The target, a DUF3892 domain-containing protein from Algoriphagus: MTRLRILCCKKFQDSEQKIEITQVGGVNARGEKWAISTKDAVHGIQNGDYEFYIVHEFQELEVLVSEDPEKHLFARGLGYLHNLLEDLPDCP

The starting nanobody, numbered sequentially along its chain: EVQLVESGGGLVQAGGSLRLSCAASGRTSSIYISGWFRQAPGKERTFVARIDSISGSTYYADSVKGRFTISRDNAKNTVYLQMNSLKPEDTAIYYCAARSFSSRTKNFTYWGQGTQVTVSS

Backbone model:
């Protein structure tokens, strides 16, 4: 189980106001940039290969996979109702 | 589909060095684990080394630790195996292998055709 911090994401918003996170990325312990699609991140979590987290307001929040048929990544907590992944900057 | 092509095998004297390359082509974006296996004559294929392209972590079989180094160049979709201090018992066909996020299992699902390494005494 490898634990990785997500620092950025790629977002897509169609005309229907839905925000879809299509990619997540970060920097590993060797200082190397990484980026993978949301679908691949979901598979990595469900295979038990990876745990992902974000840091928001100095607290670690786990990134989870939604239970609906459209598997999405989310992080919730700290009293917020929205998916905190949406607050991450765009990947450079 | 992903295609893996090994190169760099050959004949080398004991104590020598050789560098293997594994070029990946096709739908490589979901490849996250790459590795090397080898098969000596009359023996089962055995693990040599693997690298995680996301975390950068490497893992080695005990028999090659300190002598072999796996590395990658993500821009070229290429994985390398630097083999130093070669011994006759390193003689084998070396196979490149990869695992993608889309695999149903945790097994390596993509394999190259292999490259022969022969170490003479």
């Amino acid at each position: 189980m490898t634990r990785l911090r997500i620092l950025c994401c790629k977002k897509f918003q169609d005309s229907e106001q839905k925000i879809e996170i299509t990619q997540v990325g970060g920097v590993n312990a060797r200082g190397e940039k990484w980026a993978i699609s949301t679908k691949d991140a979901v598979h990595g979590i469900q295979n038990g290969d990876y745990e992902f987290y974000i840091v928001h307001e100095f607290q670690e929040l786990e990134v989870l996979v939604s239970e609906d048929p459209e598997k999405h990544l989310f992080a919730r907590g700290l009293g917020y109702l929205h998916n905190l992944l949406e607050d991450l900057p765009d990947c450079p | 589909e992903v295609q893996l092509v090994e190169s760099g095998g050959g004949l080398v004297q004991a104590g020598g060095s050789l560098r293997l390359s594994c070029a990946a082509s096709g739908r490589t974006s979901s490849i996250y684990i790459s590795g090397w296996f080898r098969q000596a004559p009359g023996k089962e294929r055995t693990f040599v080394a693997r690298i995680d392209s996301i975390s950068g972590s490497t893992y080695y079989a005990d028999s090659v630790k300190g002598r072999f180094t796996i590395s990658r160049d993500n821009a070229k979709n290429t994985v390398y195996l630097q083999m130093n201090s070669l011994k006759p018992e390193d003689t084998a066909i070396y196979y490149c292998a990869a695992r993608s996020f889309s695999s149903r299992t945790k097994n390596f699902t993509y394999w190259g055709q292999g490259t022969q390494v022969t170490v003479s005494s």

The target's site spans strands (Thr2, Leu4, Asn28, Glu32, Trp34, Ile36, Tyr50, Phe52), a helix (Asp40, His43, Gly44, Asn47) and loops (Arg30, Gly48, Asp49). It offers a hydrophobic patch bordered by polar and charged groups, and all three nanobody CDRs reach it. Every structure and binding outcome here is computed, not measured.

## Variant 1: Y32I/I54P

In CDR1, Tyr32 hydrogen-bonds to target Asp49 and lies against it and Tyr50. In CDR2, Ile54 rests on target Leu4, Trp34 and Tyr50, its backbone bonding to Asn28. The result is a large predicted loss, with no reliable pose. Proline may distort CDR2, but either edit could be responsible.

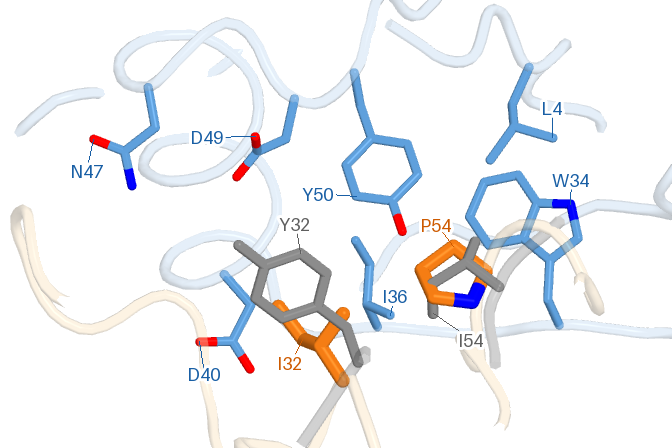
Y32I/I54P near target Trp34, Asp49 and Tyr50, with old side chains gray, new ones orange and target residues blue. The close-ups each come from a single predicted structure, whose polar contacts are dashed; the discussion ignores those that don't recur across predictions.

## Variant 2: I54L

Ile54, on the hydrophobic patch, now changes alone. Predicted binding is essentially unchanged, so the edit is not kept. Leucine additionally reaches target Ile36 and Phe52, but binder Gly56 loses its backbone bond to target Arg30, perhaps offsetting the broader packing.

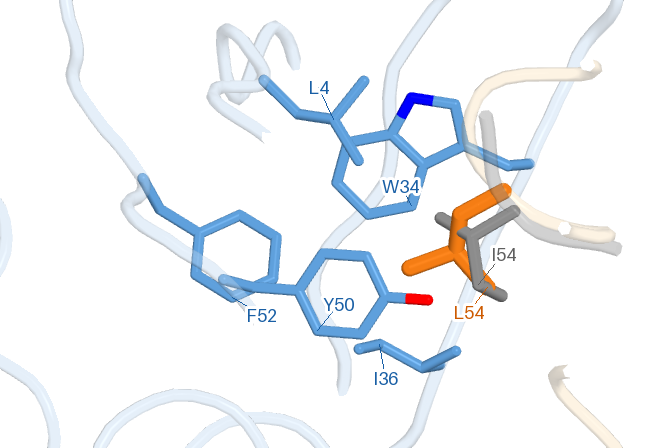
I54L with target Leu4, Trp34, Ile36, Tyr50 and Phe52.

## Variant 3: I54L/S57D

The same edit is paired with one at CDR2's Ser57, which only grazes target Arg30. Predicted affinity increases, and this becomes the working design. Leu54 packs as it did alone, which points to S57D as the difference. Asp57 makes no persistent contact here, though its negative charge may suit the nearby arginine.

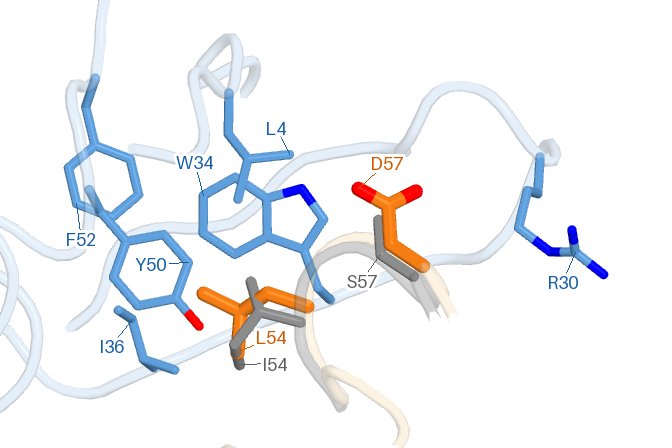
I54L/S57D with target Leu4, Arg30, Trp34 and Tyr50.

## Variant 4: S30M

CDR1's Ser30 hydrogen-bonds to Asp40 on the target helix. The variant ranks lower and is dropped. Met30 finds no lasting partner, although binder Ser103 gains a backbone bond to target Asn47. A long nonpolar side chain probably suits this spot beside a carboxylate poorly.

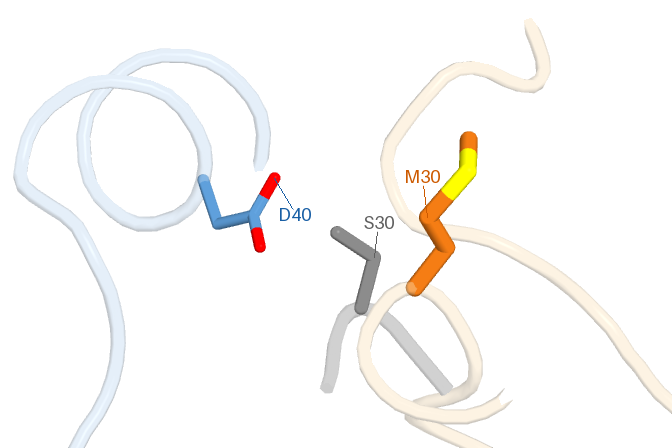
S30M with target Asp40.

## Variant 5: F101H

CDR3's Phe101 sits against target Ile36, Asp40, His43, Gly44 and Tyr50, with a backbone bond to His43. Predicted binding is sharply reduced. Histidine touches only Asp40, and binder Ser30 loses its bond to that residue. The smaller, more polar ring seems unable to fill the space between helix and strands.

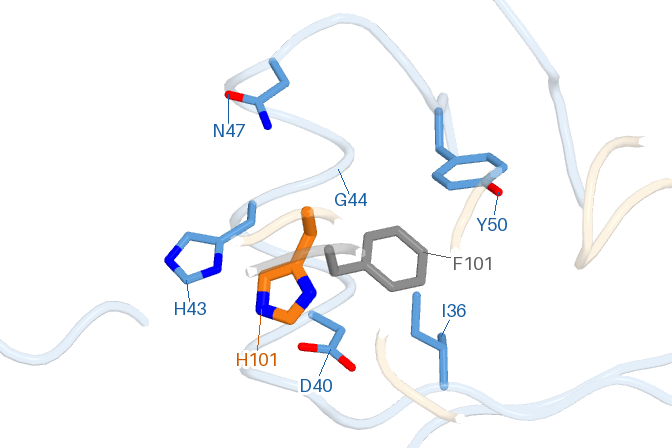
F101H with target Ile36, Asp40, His43, Gly44 and Tyr50.

## Variant 6: Y32L

This edit removes the tyrosine that bonds to target Asp49 and leans on Tyr50. Predicted binding holds about level, and the working design stands. Leucine packs against both residues without the hydrogen bond, suggesting that the hydroxyl is dispensable. Binder Ser103 gains its bond to target Asn47, while binder Ser30 and Phe101 let go of target Asp40 and Gly44, respectively.

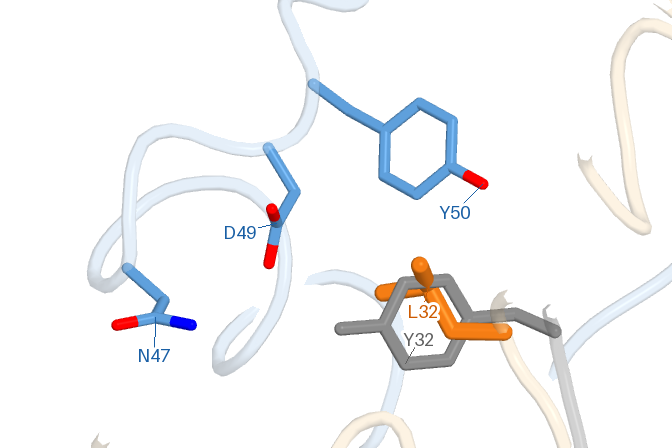
Y32L with target Asn47, Asp49 and Tyr50.

## Variant 7: Y32L/I33L

Tyr32, on target Asp49 and Tyr50, changes along with Ile33, which has no regular contact. The pair gives a predicted gain and joins the working design. The contacts shift just as with Y32L alone, so I33L appears to supply the gain without engaging the target. It may help CDR1 settle, but the contacts do not show how.

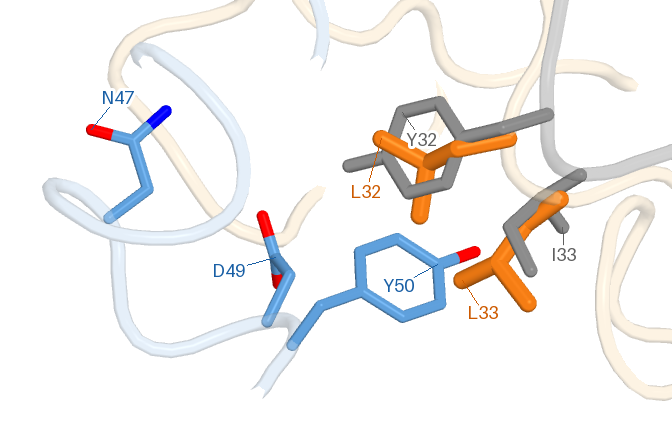
Y32L/I33L with target Asn47, Asp49 and Tyr50.

## Variant 8: L54I/S103D

Leu54 covers the hydrophobic patch, and CDR3's Ser103 bonds through its backbone to target Asn47. Predicted affinity decreases steeply. Ile54 no longer reaches target Phe52, while Asp103 keeps the backbone bond. Since isoleucine and leucine were comparable earlier, I suspect the new charge, perhaps repelled by target Asp49, though it is not tested alone.

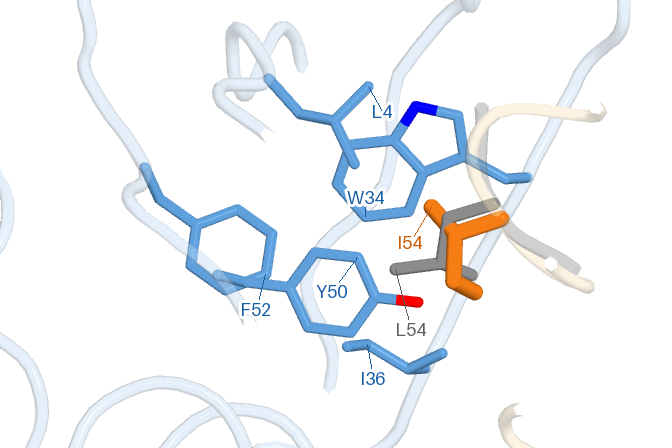
L54I with target Leu4, Trp34, Ile36, Tyr50 and Phe52.

## Variant 9: D52L/S102Q

CDR2's Asp52 lies against target Tyr50 and hydrogen-bonds to it, while CDR3's Ser102 just brushes target His43. These edits are predicted to destabilize the complex greatly. Leu52 keeps the packing but not the bond, and binder Ser103 loses target Asn47. Yet Gln102 reaches target Lys39 and bonds to Asp40 and His43, and further contacts appear elsewhere. These evidently do not compensate, possibly for the missing carboxylate at binder position 52.

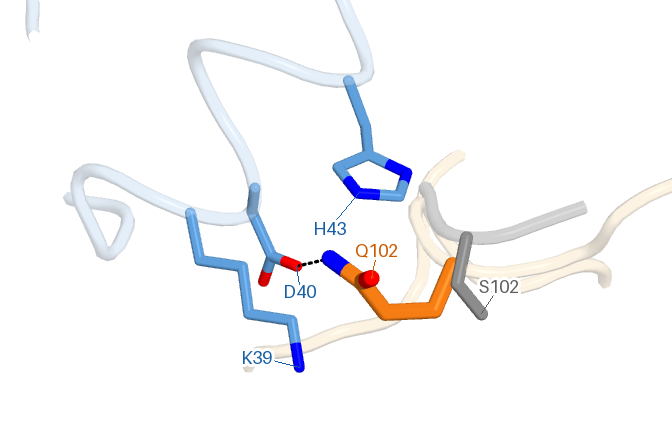
S102Q with target Lys39, Asp40 and His43.

## Variant 10: S103T

Ser103 meets target Asn47 through its backbone. With threonine, the design ranks about the same and is not adopted. The bond persists, as expected for a main-chain interaction, and binder Ser30 regains target Asp40 without evident benefit.

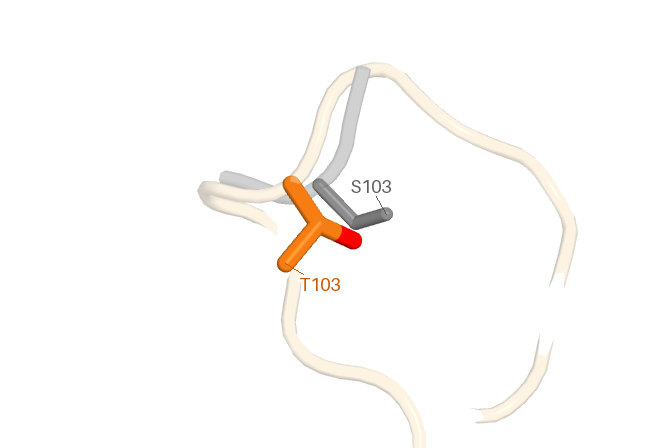
S103T, with no target residue close enough to draw.

## Variant 11: S55N/G56W

In CDR2, Ser55 makes backbone bonds to target Asn28 and Arg30, and Gly56 does so to Arg30. A large predicted loss follows. Asn55 now touches target Thr2, and Trp56 lies on Arg30 and Glu32, but those backbone bonds disappear. So does a salt bridge from framework Arg72 to target Glu32, although binder Ser30 recovers target Asp40. The added bulk likely keeps this turn from approaching closely.

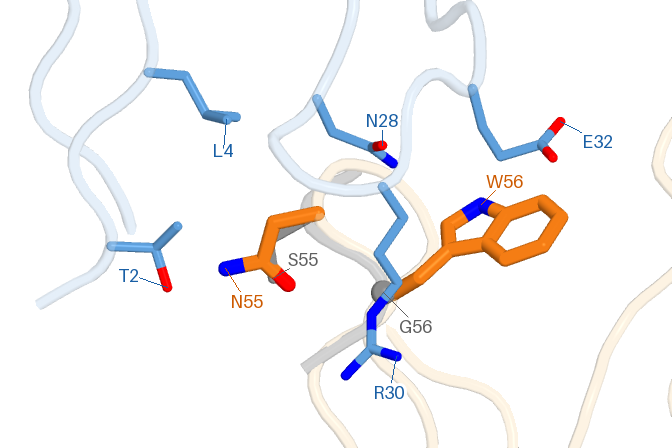
S55N/G56W with target Thr2, Asn28, Arg30 and Glu32.

## Variant 12: D52N

Asp52, hydrogen-bonded to target Tyr50, becomes its neutral amide. The variant ranks far lower. Asparagine retains both the bond and the packing, so the contacts do not explain the drop. The carboxylate may accept a stronger hydrogen bond or help organize CDR2, and either would fit the result with leucine.

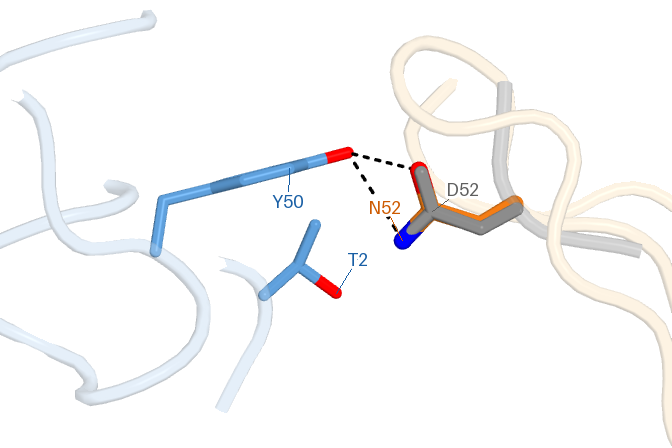
D52N with target Thr2 and Tyr50.

## Variant 13: S100L

Ser100, next to Phe101 in CDR3, has no sustained contact with the target. Predicted binding is improved, and the edit is carried forward. Leu100 makes no such contact either. Binder Ser30 regains target Asp40, but that also happened with S103T, so I would guess instead that leucine supports the loop's shape.

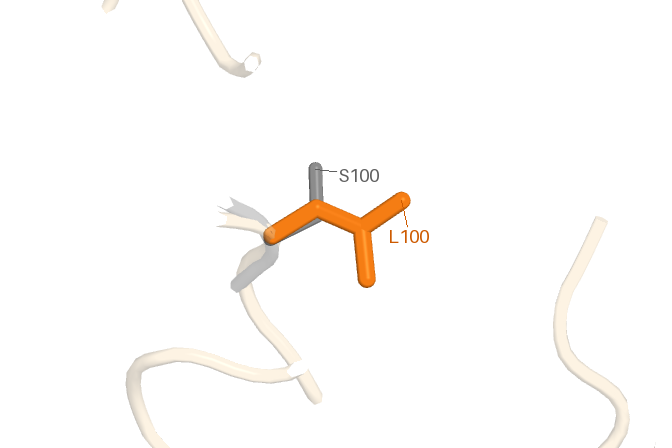
S100L, with no target residue near enough to show.

## Variant 14: S34T/N107D

Neither Ser34 in CDR1 nor Asn107 in CDR3 engages the target steadily. Predicted affinity stays about the same, and neither edit is retained. The replacements also stay off the interface, which probably explains their tolerance.

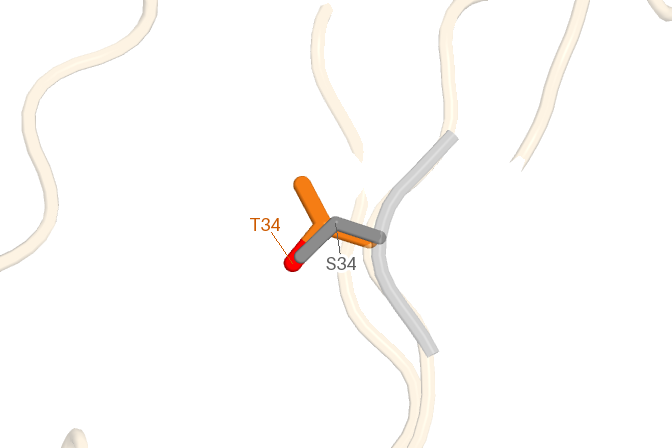
S34T, with no target residue within drawing range.

## Variant 15: D52N/L54M

Asp52 bonds to target Tyr50, and Leu54 fills the adjoining patch. Predicted binding is greatly reduced, and no dependable pose emerges. D52N alone already gave a large predicted loss, so this says little about methionine.

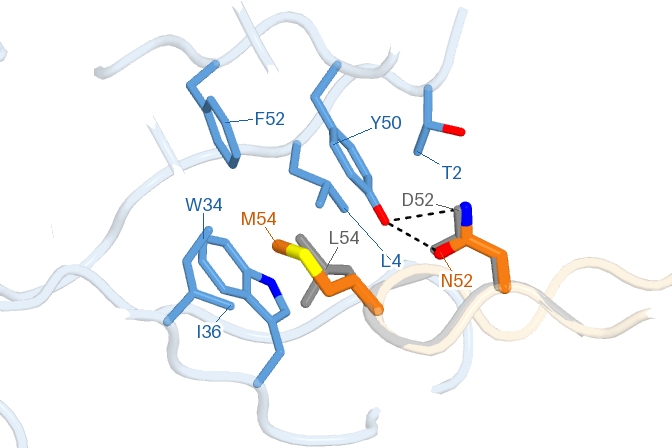
D52N/L54M with target Leu4, Trp34, Tyr50 and Phe52.

## Variant 16: S55T/S103H

Ser55 and Ser103 make backbone bonds to target Asn28 and Asn47, respectively. The outcome is a predicted loss, so the working design remains. Both bonds survive, and Thr55 adds packing on target Thr2 and Leu4, but binder Arg72 loses its salt bridge to target Glu32. As in variant 11, extra bulk at 55 may shift CDR2, though His103 could also contribute.

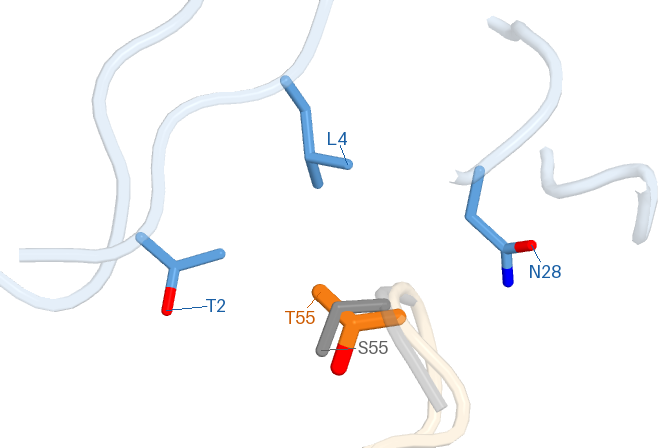
S55T with target Thr2, Leu4 and Asn28.

## Variant 17: F101V

Phe101 now rests on target Ile36, Asp40 and Tyr50, with a backbone bond to Asn47. Valine is predicted to destabilize the complex severely. Like histidine, it touches only Asp40. Hydrophobicity alone seems insufficient without the reach of the phenyl ring.

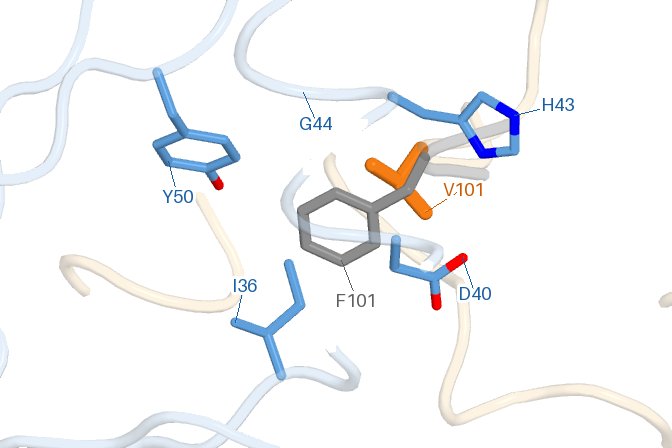
F101V with target Ile36, Asp40, His43, Gly44 and Tyr50.

## Variant 18: F101D/S103D

Phe101, wedged against the target helix, changes together with Ser103, the backbone partner of target Asn47. The variant ranks far lower and has no trustworthy pose. Removing the ring while adding negative charge near target Asp40 and Asp49 is a plausible cause, though the edits cannot be separated.

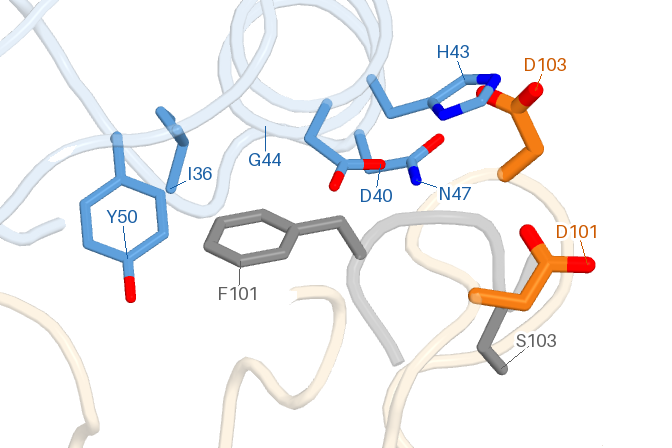
F101D/S103D laid onto the earlier design's pose, with target Ile36, Asp40, Asn47 and Tyr50.

## The final design

The best design is variant 13, which carries Y32L/I33L/I54L/S57D/S100L: EVQLVESGGGLVQAGGSLRLSCAASGRTSSILLSGWFRQAPGKERTFVARIDSLSGDTYYADSVKGRFTISRDNAKNTVYLQMNSLKPEDTAIYYCAARLFSSRTKNFTYWGQGTQVTVSS

It ranks far higher than the start, with a confidently predicted interface. In this model, binder Asp57 forms a salt bridge with target Arg30, as does binder Arg72 with target Glu32. CDR3's Arg99 and Lys106 both pair with target Asp49.

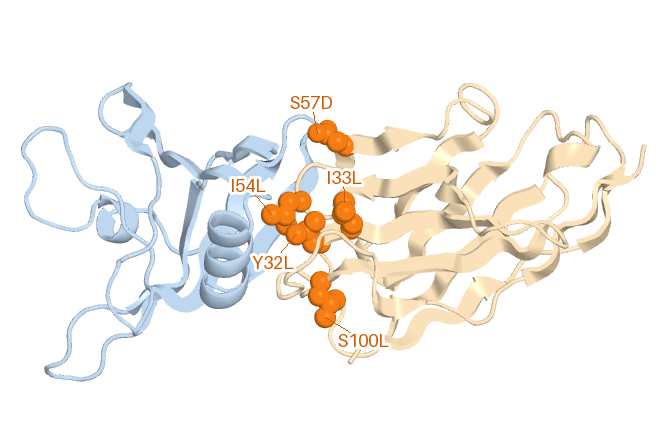
The final complex, target pale blue and binder pale orange, with side chains that differ from the start as orange spheres.

## What this target wants

The predictions favor a hydrophobic center built from binder Phe101, against target Ile36 and Tyr50, and leucine or isoleucine at 54, over target Leu4 and Trp34. Beside it, they favor Asp52 bonded to target Tyr50, where even asparagine is no substitute. Binder position 32 accepts tyrosine or leucine.

Around the rim, the models prefer a compact Ser55–Gly56 turn for backbone bonds to target Asn28 and Arg30, serine at 30, and serine or threonine at 103. Charges are complementary, with binder Asp57 facing target Arg30 and basic binder residues facing target Glu32 and Asp49. Leucines at 33 and 100 appear to help indirectly.

The predictions argue against shrinking Phe101, neutralizing Asp52 or putting methionine at 30. Less certainly, because those edits came in pairs, they disfavor proline at 54, bulk at 55 and 56, and negative charge at 103.